Nanobody substitutions against a DUF2507 protein

The target is a DUF2507 domain-containing protein from Bacillaceae, or possibly one domain of it. The site is mostly helical, with hydrophobic side chains lying among charged and polar ones.

Target sequence: MESRDETFGYDLLRNDILKEVFGQEHDSILYWVGKALARKYPLHTIEETIDFFEKANWGTLSLVKEKKQERLFELRGEWMDKKDDRCYQLEAGFLAQQVETWLSSYTAATQTKKKGIIHIQVESDLHDAIEA

Starting nanobody: ELQLVESGGGLVQAGGSLTVSCAASGRTEDVFFMGWSRQAPGKERELVAGIFDGGYIYYADTVKGRFTISRDNAKNTLYLQMNSLKPEDTAMYYCAAAEFGEGGDIYAYWGQGTQVTVSG

All structures and outcomes here are computed, and none has been confirmed by experiment. Numbering is sequential along each chain and follows no antibody scheme. Every substitution is in the binder, and each variant is built on and compared with the current lead, the best design so far.

1. What happens when F100E and I106M are made together in CDR3? Result: The pair is predicted to be damaging. In the starting binder, F100 rests against target A36, L37 and K40, and I106 against target L18. The variant cannot be placed reliably. Putting a charge on a largely nonpolar patch is a plausible cause, but the two effects cannot be separated.

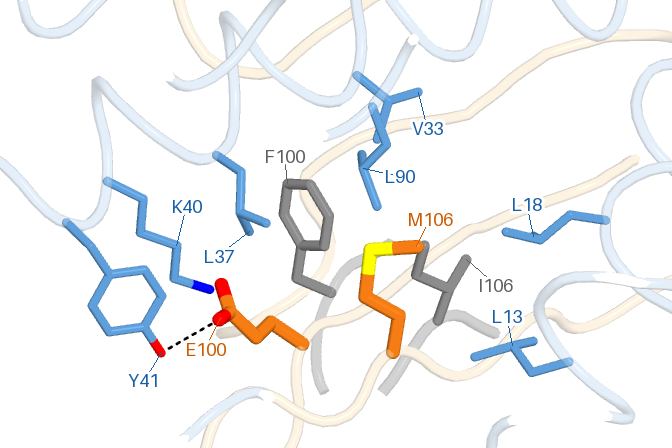
F100E and I106M near target L13, L18, L37 and K40, with old side chains gray, new ones orange and target residues blue. The close-ups each come from a single predicted structure, whose polar contacts are dashed; the text follows the consensus of the predictions, so the two can differ.

2. How does Y58K in CDR2 fare? Result: Lysine is predicted to be damaging. The binder's tyrosine lies against target E25 and I29 and hydrogen-bonds to E25. Lysine could in principle pair with that glutamate, but no dependable arrangement emerges, suggesting that the ring's packing matters more than an opposite charge.

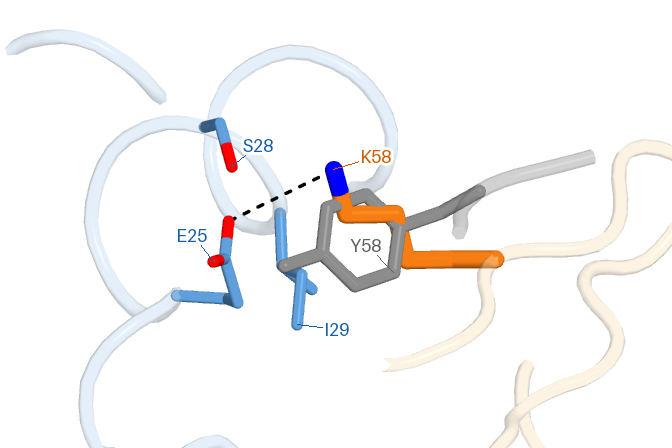
Y58K beside target E25, S28 and I29.

3. What does Y58F do at the same position? Result: It is predicted to be advantageous, and this variant becomes the current lead. Phenylalanine gives up the hydrogen bond but stays against target E25 and I29. The hydroxyl therefore seems dispensable, perhaps because its bond does not repay the cost of shedding water.

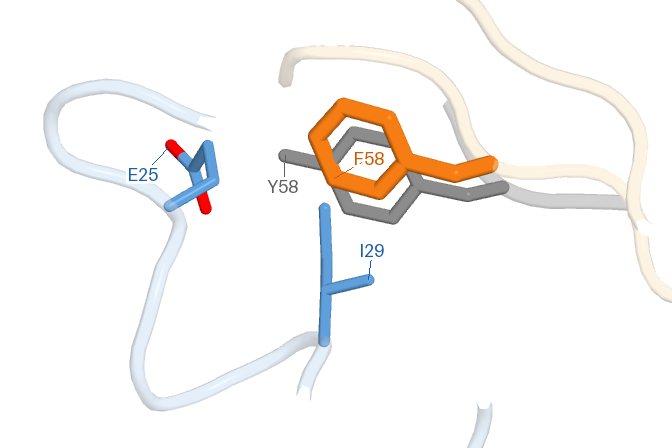
Y58F beside target E25 and I29.

4. What follows from Y56L in CDR2 with G101Q in CDR3? Result: This combination is predicted to be severely damaging. In the current lead, Y56 leans on target W32, and the backbone of G101 hydrogen-bonds to target Y41. The variant's placement is uncertain. Either losing the aromatic contact or crowding a glycine position could be responsible.

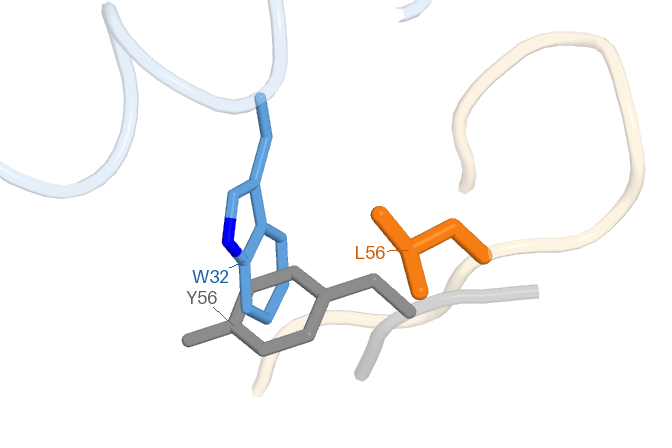
Y56L next to target W32.

5. How does the design respond to F58N in CDR2? Result: The prediction is that asparagine is strongly damaging. No reliable complex shows what replaces the ring's contacts with target E25 and I29. As with lysine, a polar side chain probably substitutes poorly for a broad nonpolar face.

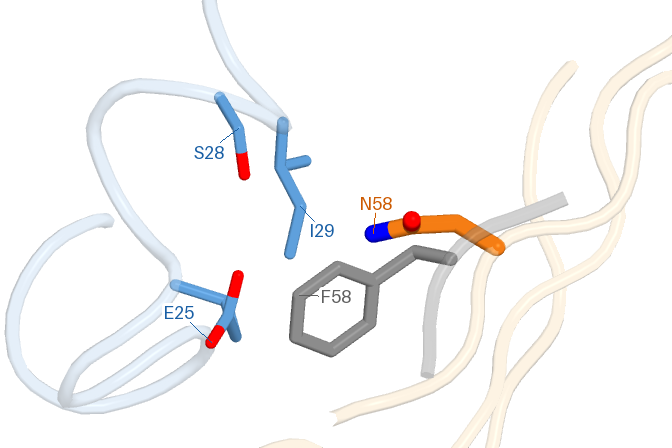
F58N with target E25, S28 and I29.

6. What is the effect of F100Y in CDR3? Result: Adding this one hydroxyl is predicted to be highly damaging. Binder F100 sits among target V33, A36, L37 and K40, whereas the tyrosine variant has no well-defined fit. The patch may have neither room nor a hydrogen-bond partner for a polar tip.

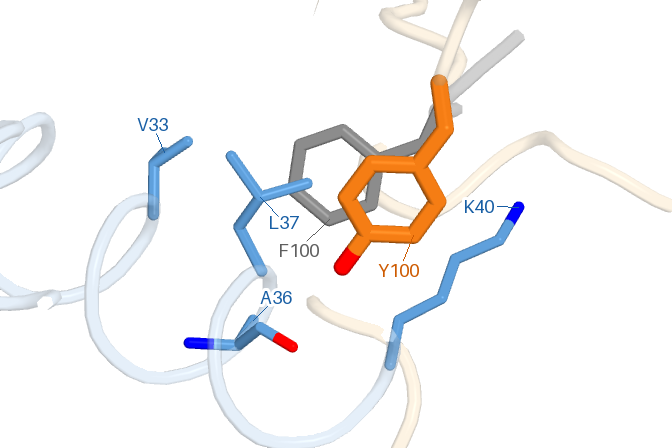
F100Y among target V33, A36, L37 and K40.

7. What about F33L in CDR1 together with F100I in CDR3? Result: Together they are predicted to be severely damaging. Binder F33 covers target V21 and F22, while binder F100 meets target V33, A36, L37 and K40. Both replacements are hydrophobic, yet the variant cannot be positioned with confidence. Ring size or shape may matter at one or both positions.

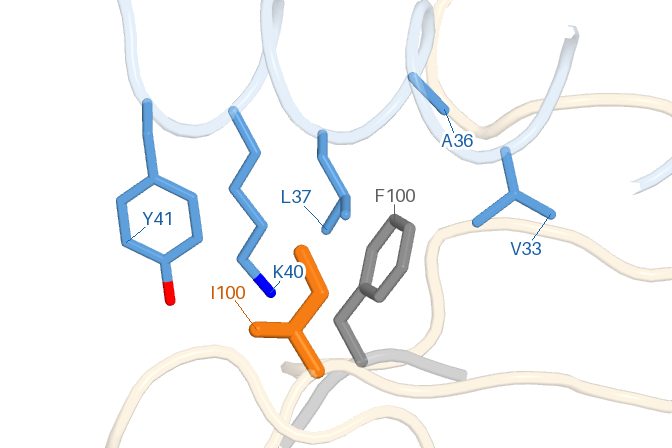
F100I among target V33, A36, L37, K40 and Y41.

8. How do D30M in CDR1 and G54L in CDR2 perform together? Result: The variant is predicted to be strongly damaging to the interface. Methionine cannot keep the salt bridge from binder D30 to target K40, and leucine adds bulk where binder G54 only grazes target R39. Either could matter, and the new contacts are too uncertain to read.

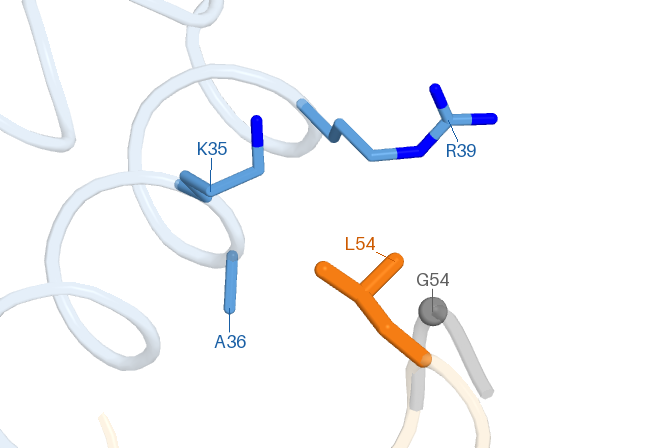
G54L near target K35, A36 and R39.

9. What comes of Y56E in CDR2 with Y107T in CDR3? Result: The pair is predicted to be strongly advantageous, and both join Y58F in the current lead. Binder E56 keeps the contact with target W32 and adds a salt bridge to target R39. Binder position 107 has no consistent target contact before or after, although neighbouring I106 gains one with target L13. The new charge pair is an appealing explanation, but neither substitution is tested alone.

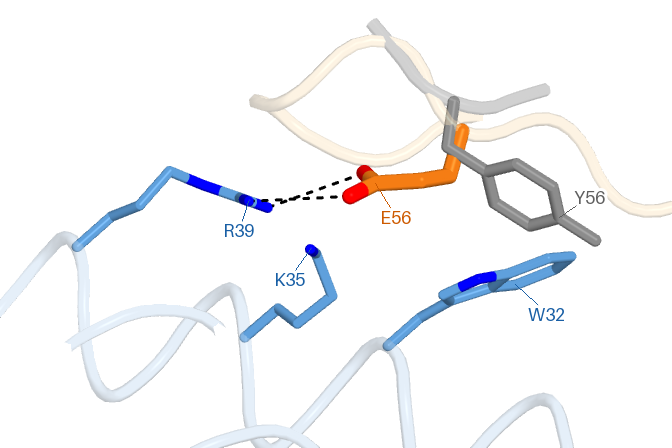
Y56E with target W32, K35 and R39.

10. What happens with F33R in CDR1 and F58L in CDR2? Result: These substitutions are predicted to be highly damaging. They remove one ring from target V21 and F22 and another from target E25 and I29, and the resulting geometry is unreliable. A charge on a hydrophobic patch, a smaller packing surface, or both may be to blame.

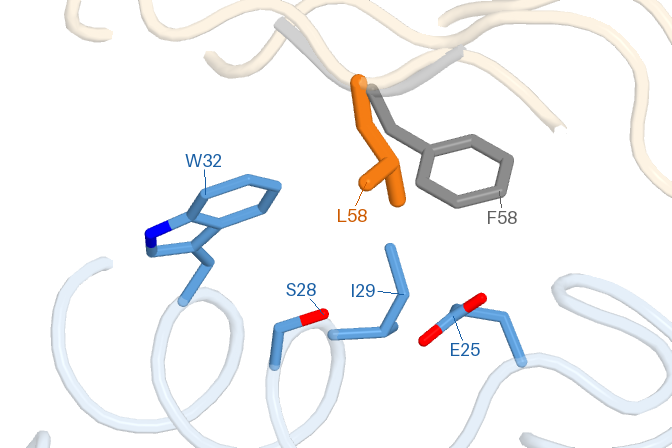
F58L, overlaid on the earlier design's pose, with target E25, S28, I29 and W32.

11. How does D53Y in CDR2 fare? Result: Tyrosine here is predicted to be severely damaging. In the current lead, D53 forms a salt bridge with target R39, which the tyrosine merely brushes. Losing the charge pair is the likely cost.

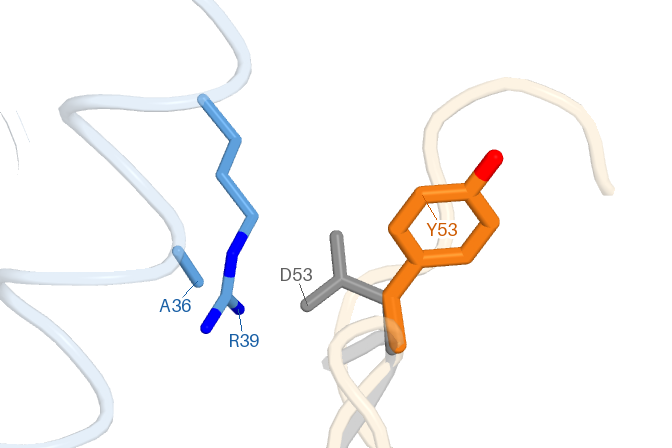
D53Y beside target A36 and R39.

12. What does G103Y do in CDR3? Result: It is predicted to be tolerated, with essentially no change, so the current lead stands. The backbone hydrogen bond to target Y41 survives, consistent with a contact that needs no particular side chain. Elsewhere, binder F58 gains contact with target W32 while binder I106 loses target L13, changes that may cancel.

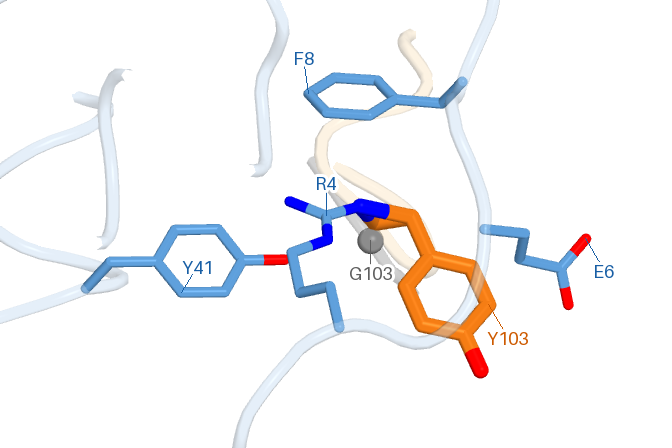
G103Y near target R4, E6, F8 and Y41.

13. What is the effect of D53W in CDR2? Result: Tryptophan is predicted to be strongly damaging. The salt bridge with target R39 gives way to a glancing contact, and new packing between binder D105 and target L13 does not make up for it. Both aromatic replacements point to the value of a negative charge here.

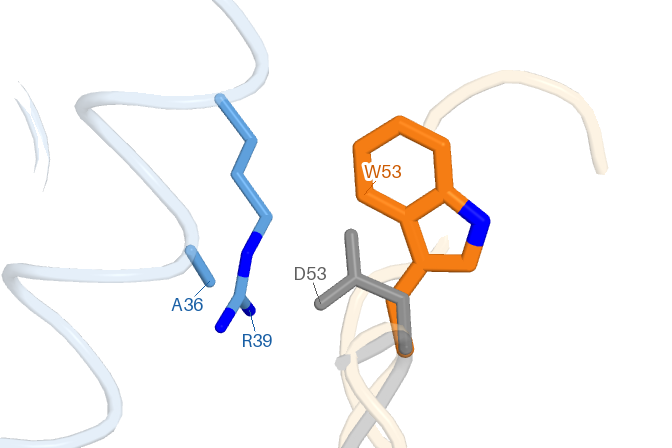
D53W beside target A36 and R39.

14. What follows from F32G in CDR1 with G54Y in CDR2? Result: The combination is predicted to be highly damaging. It strips away the binder ring that lies on target V33 and A36 and puts a large side chain where glycine skims target R39. With no trustworthy model of this complex, lost packing and crowding both remain possible.

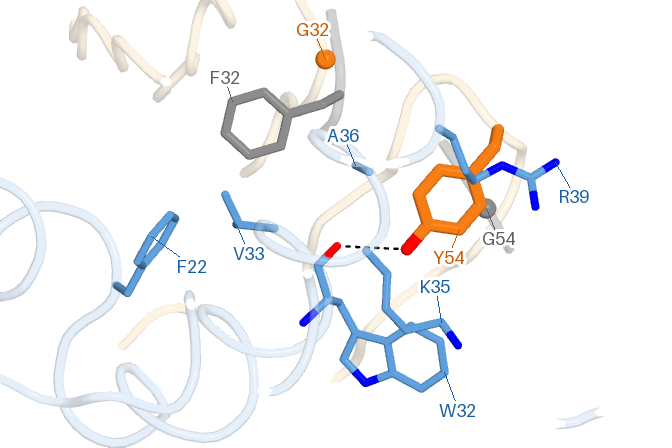
F32G and G54Y with target W32, V33, A36 and R39.

15. How does the design respond to I106W in CDR3? Result: The larger side chain is predicted to be tolerated but neutral, and it is not carried forward. Tryptophan keeps isoleucine's contacts with target L13, I17 and L18 and also reaches target V33. Binder F32 loses its own contact with that valine, so packing may simply be redistributed.

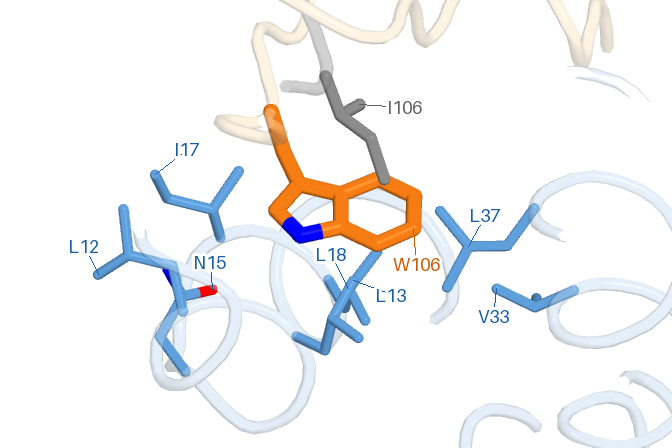
I106W among target L13, I17, L18 and V33.

16. What comes of A98M and F100D, both in CDR3? Result: This pair is predicted to be severely damaging. Binder A98 has no persistent target contact, whereas F100 lies against target V33, A36, L37 and K40. The variant's fit is unresolved. Harm from aspartate would agree with every other variant that replaces F100, though methionine may contribute.

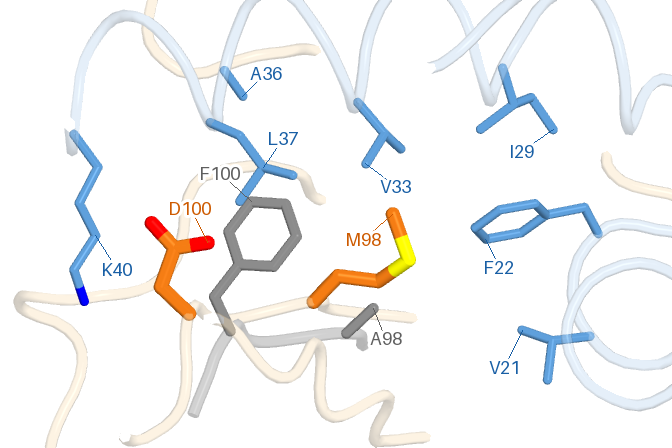
A98M and F100D with target V21, F22, V33, A36, L37 and K40.

The best design overall is variant 9, which carries Y56E, Y58F and Y107T. It is predicted to be a large improvement on the start, and its interface is modelled with moderate confidence.

Final nanobody: ELQLVESGGGLVQAGGSLTVSCAASGRTEDVFFMGWSRQAPGKERELVAGIFDGGEIFYADTVKGRFTISRDNAKNTLYLQMNSLKPEDTAMYYCAAAEFGEGGDITAYWGQGTQVTVSG

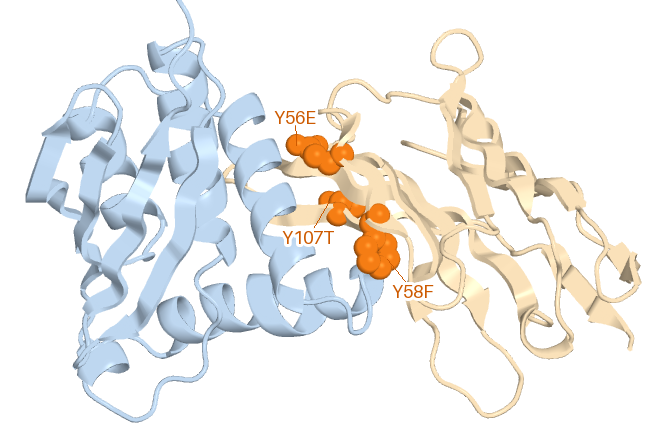
The whole final complex, with the target pale blue, the binder pale orange and the side chains from Y56E, Y58F and Y107T as orange spheres.

What does this target want from a binder? The predictions favor a hydrophobic core built largely from phenylalanines. Binder F100 covers target V33, A36, L37 and K40, and binder F58 meets target E25 and I29. At both positions, single substitutions favor phenylalanine even over tyrosine. Binder F32, F33 and F52 extend this surface across target V21, F22, I29, W32, V33 and A36, although the first two are changed only in pairs and the third is never varied.

Around the core, the predictions favor acidic side chains facing the target's basic ones: binder D53 and E56 at target R39, and binder D30 at target K40. The evidence is most direct for D53. Binder G101 and G103 hold target Y41 through their backbones. There is some latitude in CDR3, where position 103 accepts tyrosine and position 106 accepts tryptophan, neither with a clear gain.

The changes to avoid, on these predictions, are polar or charged residues at binder positions 58 and 100, and large aromatics in place of D53. Paired substitutions also advise caution about removing the other core rings or enlarging binder G54 and G101.